Designing a Minibinder for a Photobacterium DUF2384 Protein

The target is a DUF2384 domain-containing protein from Photobacterium, and the sequence used here may cover just one domain of it. Its binding site spans helices and loops, including the end of the chain, and mixes hydrophobic side chains with charged ones.

Target sequence: MINTAVNDVAFNGDAPLPENIFNNDKVYYQTVVKGLSGKVIKWAVSAMPKQKEVIVKALGTTSGNLSRLYSKTALDKHQTEEILDVLKLYVEVCDVFGSTKKADLWLSISVPALQGEKPIDLMDTFIGRKMVRETVNKIRFGEFS

Starting binder: MSEILRELERELRRALEEHGGSTEAFRAAFIQFLKNLSYEDFAKKYNPLQELAEEVLREYRRQ

This is the structural model for those sequences.
């Protein structure tokens, strides 16, 4: 076993997730099949306090009903995929900007590369998160090239 | 143009020159610059900084 916890900017390696989940497709797939504990949702709300509405919308629920998921032994595959993709994107954005404060700000401003949309308004669906991810990681370089 | 914008331009041109116009080196320099900014400057200037970076790369590629 490699003795390196992921010391990402967003969570400092403290996420209650399988080790290397965002760098290993097999671990990611197995986690989706098993389903995450609803405790991960409770943790995520605390860990990303500015992103609660993203979590609510991505899970297709309401603020009032979100806490009902906290006690689930295992979320279903769709819920697990949605929350994992939100968490992965947040890690990626935080790593690019070097702090959660800068990441949270960037997610909340109008960004010209997204035709003036705010990234946070696009993060409720997989395709919207892909657009944000491409803007942060790949489309900015494509615009330069 | 503010001093922060001028500083970014210098860092980005240096990165391009030192690494043969590498897009990867250019992105790394831009990201490192953004990481080193105070929160206040980031909040006020992110969009102008992004626009400047795009223009610097575009000008370099035209030459």
């Amino acid at each position: 076993m490699i003795n390196t916890a992921v010391n990402d900017v967003a969570f400092n390696g403290d996420a209650p997730l399988p080790e290397n989940i965002f760098n290993n497709d097999k671990v990611y797939y197995q986690t989706v099949v098993k389903g995450l504990s609803g405790k991960v949702i409770k943790w995520a709300v605390s860990a990303m306090p500015k992103q609660k509405e993203v979590i609510v919308k991505a899970l297709g629920t309401t603020s009032g009903n979100l806490s009902r998921l906290y006690s689930k032994t295992a979320l279903d595959k769709h819920q697990t995929e949605e929350i994992l993709d939100v968490l992965k994107l947040y890690v990626e954005v935080c790593d690019v900007f070097g702090s959660t404060k800068k990441a949270d700000l960037w997610l909340s401003i109008s960004v010209p590369a997204l035709q003036g949309e705010k990234p946070i308004d696009l993060m409720d669906t997989f395709i919207g998160r892909k657009m944000v991810r491409e803007t942060v990681n790949k489309i900015r370089f494509g615009e330069f090239s | 143009m503010s001093e922060i914008l001028r500083e970014l331009e210098r860092e980005l041109r240096r990165a391009l020159e030192e690494h043969g116009g590498s897009t990867e080196a250019f992105r790394a320099a831009f990201i490192q610059f953004l990481k080193n900014l105070s929160y206040e400057d980031f909040a006020k200037k992110y969009n102008p900084l992004q626009e400047l970076a795009e223009e610097v790369l575009r000008e370099y590629r035209r030459q």

The site comprises target residues from two stretches, D95 to P112 and K138 to S145. The binder has 63 residues, so every higher number below belongs to the target. Each candidate is made from the current lead, initially the starting binder, and compared with it. However plausible they seem, the structures and binding effects described here are computed, not measured.

1. What does E54K do in the binder's third helix? It lowers predicted affinity. E54 rests against target F144, whereas the lysine variant cannot be placed on the target with confidence. The substitution reverses a charge, but without a dependable structure the cause of the loss stays open.

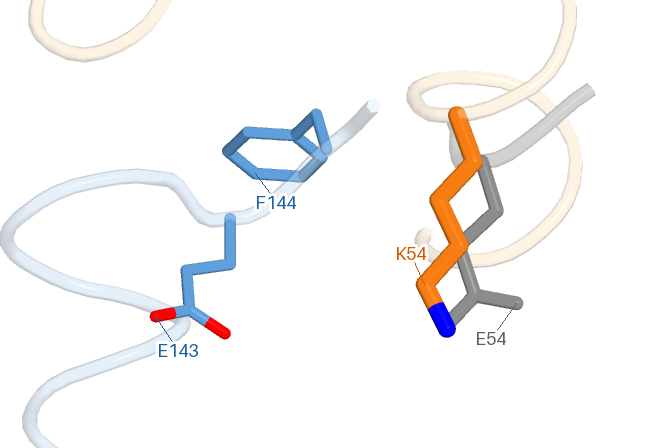
E54K beside target E143 and F144, with the old side chain gray, the new one orange and target residues blue. These views use one predicted model apiece and draw its polar contacts as dashes; the text follows the consensus of the predictions, so the two can differ.

2. How do Y46S and A53E, both in the third helix, fare together? The pair is computed to be strongly unfavorable. Y46 lies against target F97, W106 and I109, while A53 only grazes F144. The variant has no reliable pose. Serine probably leaves the hydrophobic patch uncovered, though the new glutamate may contribute too.

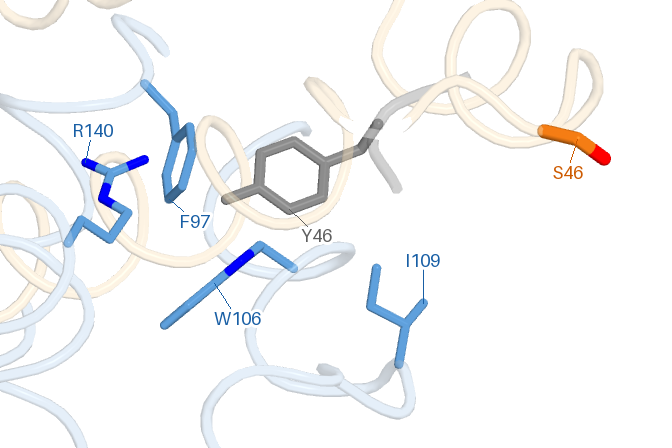
Y46S laid onto the earlier design's pose, with target F97, W106, I109 and R140.

3. Does L37I, in the loop between the second and third helices, matter? Predicted affinity is essentially unchanged, and the current lead stays. Either residue hydrogen bonds to target K102 through its own backbone, which may explain the tolerance. Binder A43 gains contact with target L105, to no evident benefit.

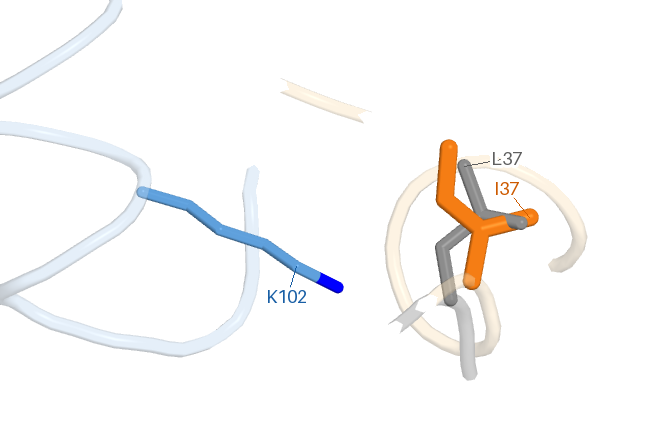
L37I with target K102.

4. What follows from I31V in the second helix and Y39W in the third? Predicted affinity is lower. I31 brushes target V96, and Y39 sits against K101, K102 and L105. No trustworthy placement emerges for the variant. Tryptophan may be too bulky here, but its effect cannot be separated from the valine's.

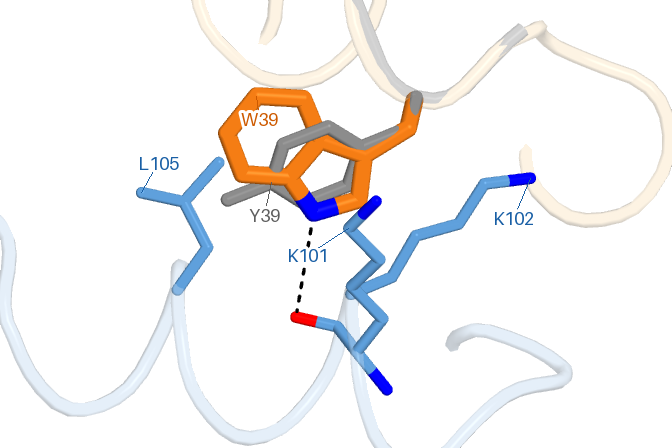
Y39W with target K101, K102 and L105.

5. What about I31W with A43M in the third helix? This combination is computed to be unfavorable. The original residues touch target V96 and L105, respectively, only lightly, and the variant's binding arrangement is uncertain. Both substitutions add bulk, so crowding is plausible: a light contact need not mean spare room.

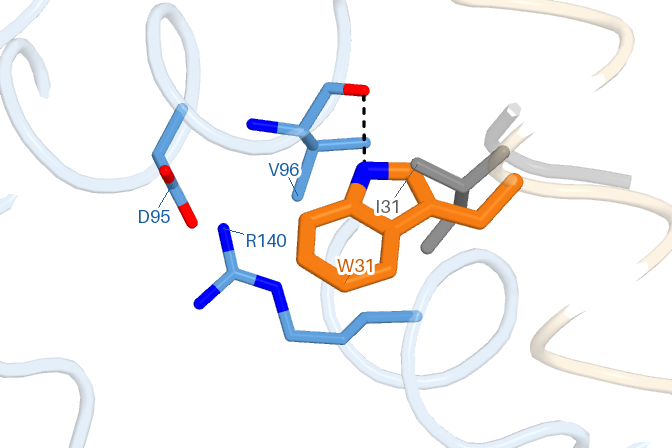
I31W with target D95, V96 and R140.

6. How does the binder respond to F26Q in the second helix and Q50D in the third? Its predicted affinity is far lower. F26 presses against target F144, which Q50 just reaches, and the variant yields no convincing pose. Losing an aromatic pairing could be responsible, as could placing a charge near that nonpolar ring.

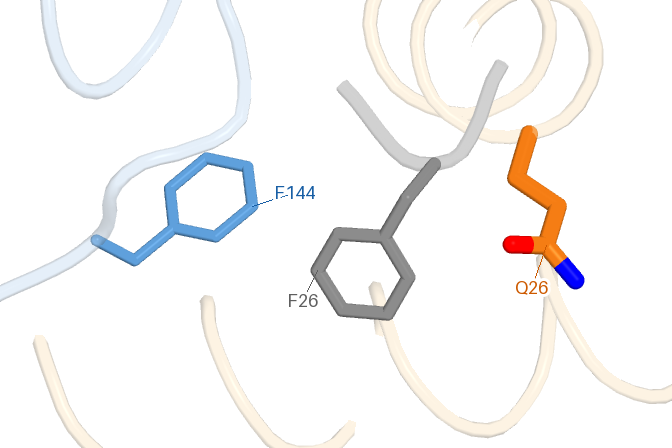
F26Q with target F144.

7. What happens with E24R and K35R in the second helix? They are computed to be favorable, and this candidate becomes the current lead. Position 24 has no lasting target contact before or after. R35 keeps the lysine's contacts with target D95, G98 and K102 and adds a hydrogen bond to the V96 backbone, while binder A43 settles against L105. Arginine's branched tip can donate hydrogen bonds to neighboring carbonyls, which may explain the gain, although neither substitution is tested alone.

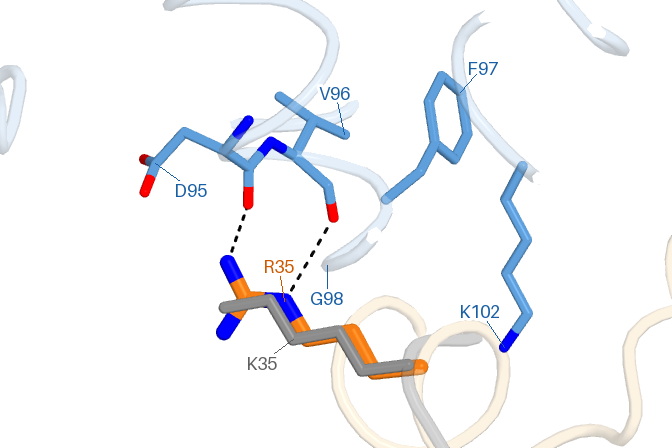
K35R with target D95, V96, F97, G98 and K102.

8. What is the effect of R27G in the second helix? Predicted affinity is much lower. R27 lies along target F141, G142 and F144 and hydrogen bonds to the G142 backbone. Glycine merely skims R140 and F141. Elsewhere, binder Y46 gains a hydrogen bond to W106, while A43 loses L105. The long side chain seems important for holding the target's tail, and glycine may also loosen the helix.

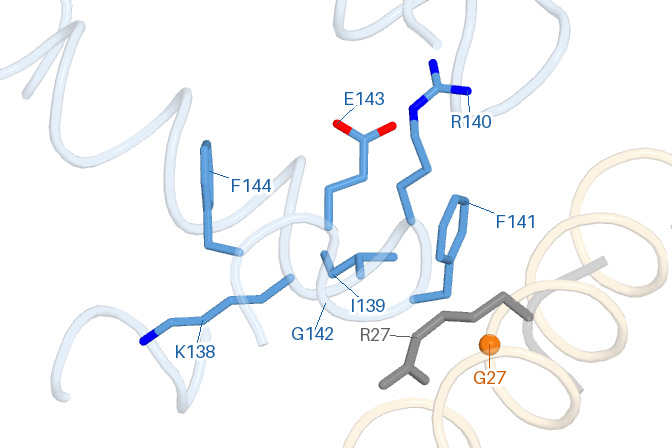
R27G with target residues K138 through F144.

9. Where does Q50Y, in the third helix, leave the design? Predicted affinity is higher, so the substitution joins the current lead. Glutamine grazes target I139, and tyrosine grazes both I139 and A113. An aromatic ring may suit these nonpolar neighbors, but such faint contacts do not fully explain the gain.

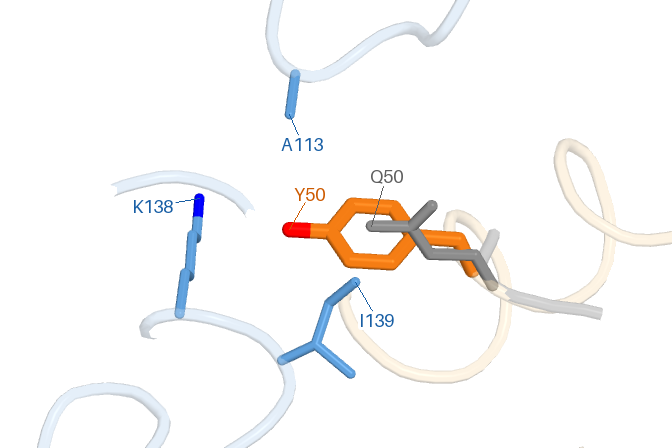
Q50Y with target A113, K138 and I139.

10. What comes of the adjacent substitutions Y46H and N47F? Together they are computed to be highly unfavorable. Y46 contacts target W106 and I109, whereas histidine finds no steady partner. N47 hydrogen bonds to the S110 backbone and rests on P112, and phenylalanine trades both for contact with I109. Binder R35 gains a salt bridge to D95 but loses its V96 bond, and A43 leaves L105. Either substitution could account for the decline.

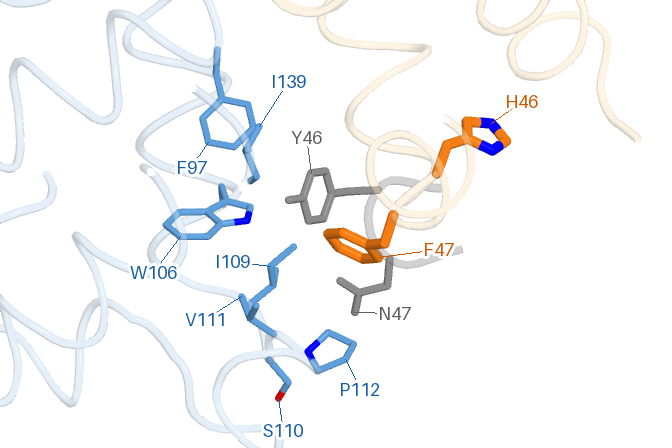
Y46H and N47F with target residues including W106, I109, S110 and P112.

11. How does F30P, within the second helix, turn out? It gives far lower predicted affinity. F30 leans on target I139, while proline meets F144 instead. Binder A43 and Y46 lose L105 and I109, respectively, although R35 gains a salt bridge to D95 and A53 contacts F144. Proline lacks the backbone hydrogen that helices rely on, so these scattered shifts may reflect a distorted helix.

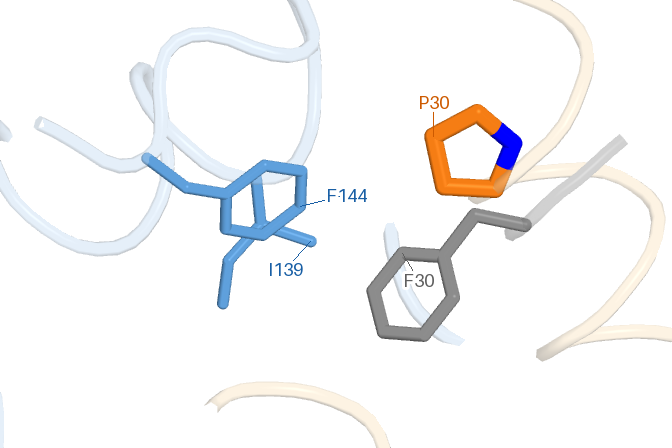
F30P with target I139 and F144.

12. What does Y39D do at the start of the third helix? It is computed to be strongly favorable and is carried into the current lead. Aspartate retains the tyrosine's contacts with target K101 and L105 and turns the K102 contact into a salt bridge. Binder I31 loses contact with R140, and L34 loses its backbone bond to K102. A negative charge beside two lysines plausibly outweighs those losses, and aspartate generally suits a helix's first turn.

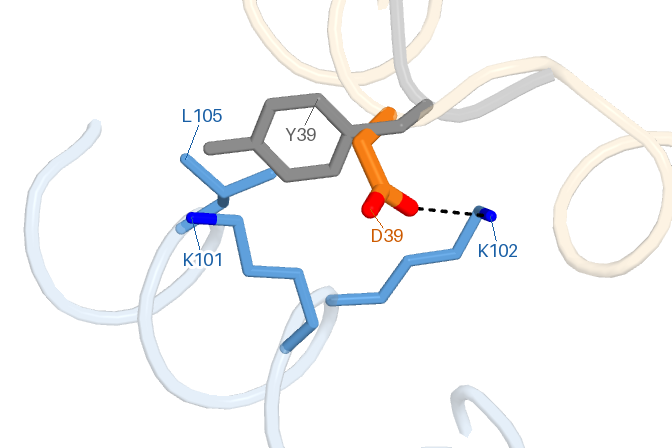
Y39D with target K101, K102 and L105.

13. Do S38T in the loop and Y46F change the picture? Predicted affinity is about the same, and neither is kept. Threonine, like serine, only brushes target K102. F46 preserves the contacts with F97, W106 and I109, gives up the hydrogen bond to W106 and reaches I139. Binder E54 also picks up S145.

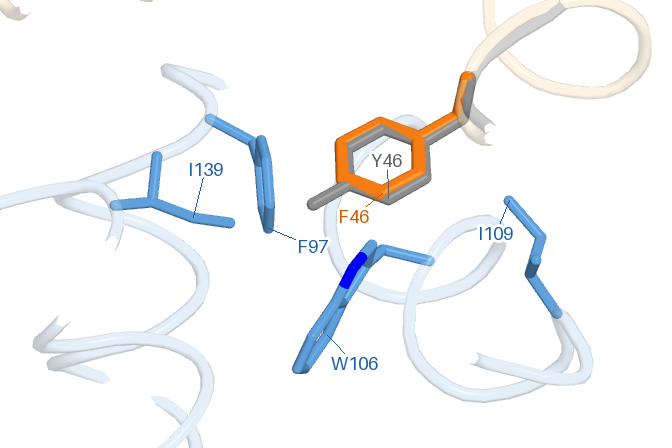
Y46F with target F97, W106, I109 and I139.

14. And Y46F alone? It is computed to be neutral, so the current lead retains tyrosine. Again the ring covers target F97, W106 and I109, exchanging the hydrogen bond for contact with I139. This suggests that the six-membered ring matters more than its hydroxyl.

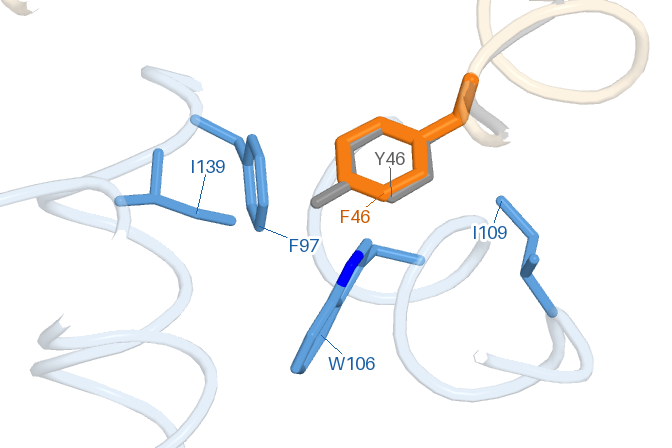
Y46F among target F97, W106, I109 and I139.

15. How do two tryptophans, L37W and Y46W, perform? Predicted affinity is much lower. W37 keeps the backbone bond to target K102, and W46 touches the same residues as phenylalanine does, also without bonding to W106. Elsewhere, binder R27 loses its bond to the F141 backbone, I31 loses I139, and R35 loses F97. Extra bulk at either position may nudge the second helix away.

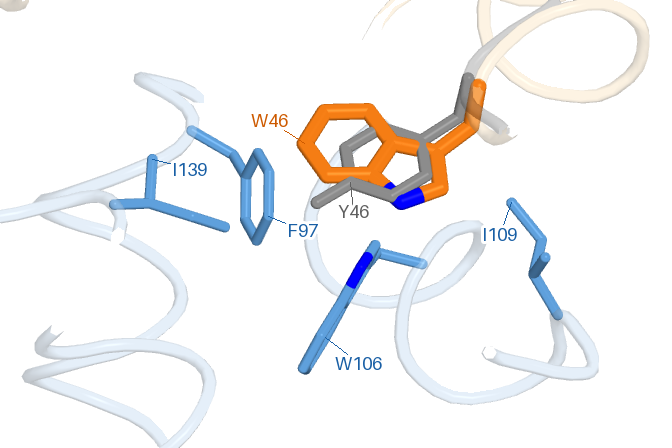
Y46W with target F97, W106, I109 and I139.

16. What about L5E in the first helix? Predicted affinity holds level, and the current lead is unchanged. Neither leucine nor glutamate makes a persistent target contact here, which probably explains the indifference.

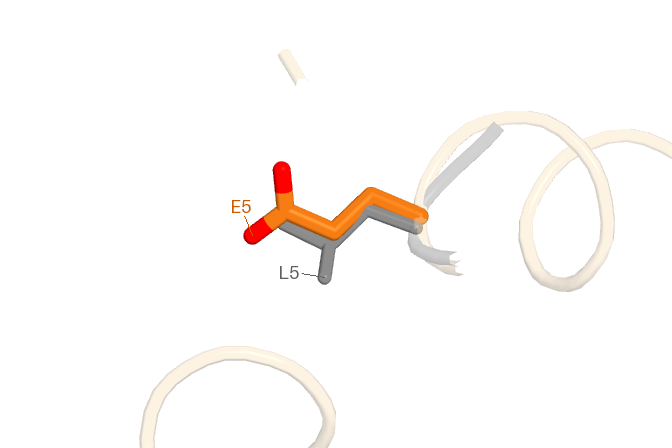
L5E, with no target residue near enough to draw.

17. What results from A43G and E54R in the third helix? The pair is computed to be roughly neutral and is not adopted. A43's contact with target L105 fades to glycine's light touch on L105 and I109, while R54 rests on F144 as glutamate does. Binder D39 loses L105, and R27 loses its bond to F141. Since arginine is tolerated in this setting, positive charge alone is a doubtful explanation for the E54K result.

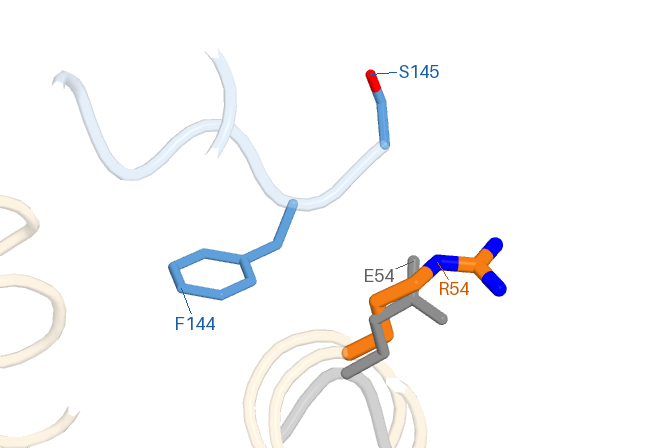
E54R with target F144 and S145.

The best design overall is candidate 12, carrying E24R, K35R, Y39D and Q50Y. Its predicted affinity is far higher than the starting binder's, and its interface is modelled with confidence.

Final binder: MSEILRELERELRRALEEHGGSTRAFRAAFIQFLRNLSDEDFAKKYNPLYELAEEVLREYRRQ

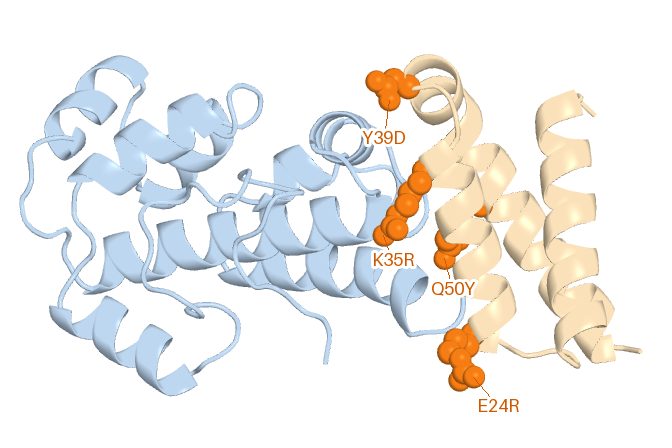
The whole final complex, with the target pale blue, the binder pale orange and side chains that differ from the start as orange spheres.

Against this target, the predictions favor hydrophobic cover over two patches. Binder L34, F42 and Y46 cover the region around target F97 and W106, with tyrosine or phenylalanine serving about equally at position 46. Binder F26, F30 and Y50 bring aromatic rings to the patch formed by I139 and F144, and in the final model Y50 also hydrogen bonds to the F144 backbone.

Around these patches, the favored design supplies polar partners: aspartate at 39 for target K102, arginine at 35 for the D95 and V96 backbone, and arginine at 27 for the R140 and F141 backbone. Binder N47 bonds to the S110 backbone, and R61, never varied, forms a salt bridge with E143.

The predictions argue most directly against glycine at 27, proline at 30 and lysine at 54. With less certainty, because the substitutions come in pairs, they also disfavor serine, histidine or tryptophan at 46, tryptophan at 31, 37 or 39, and glutamine at 26 with aspartate at 50.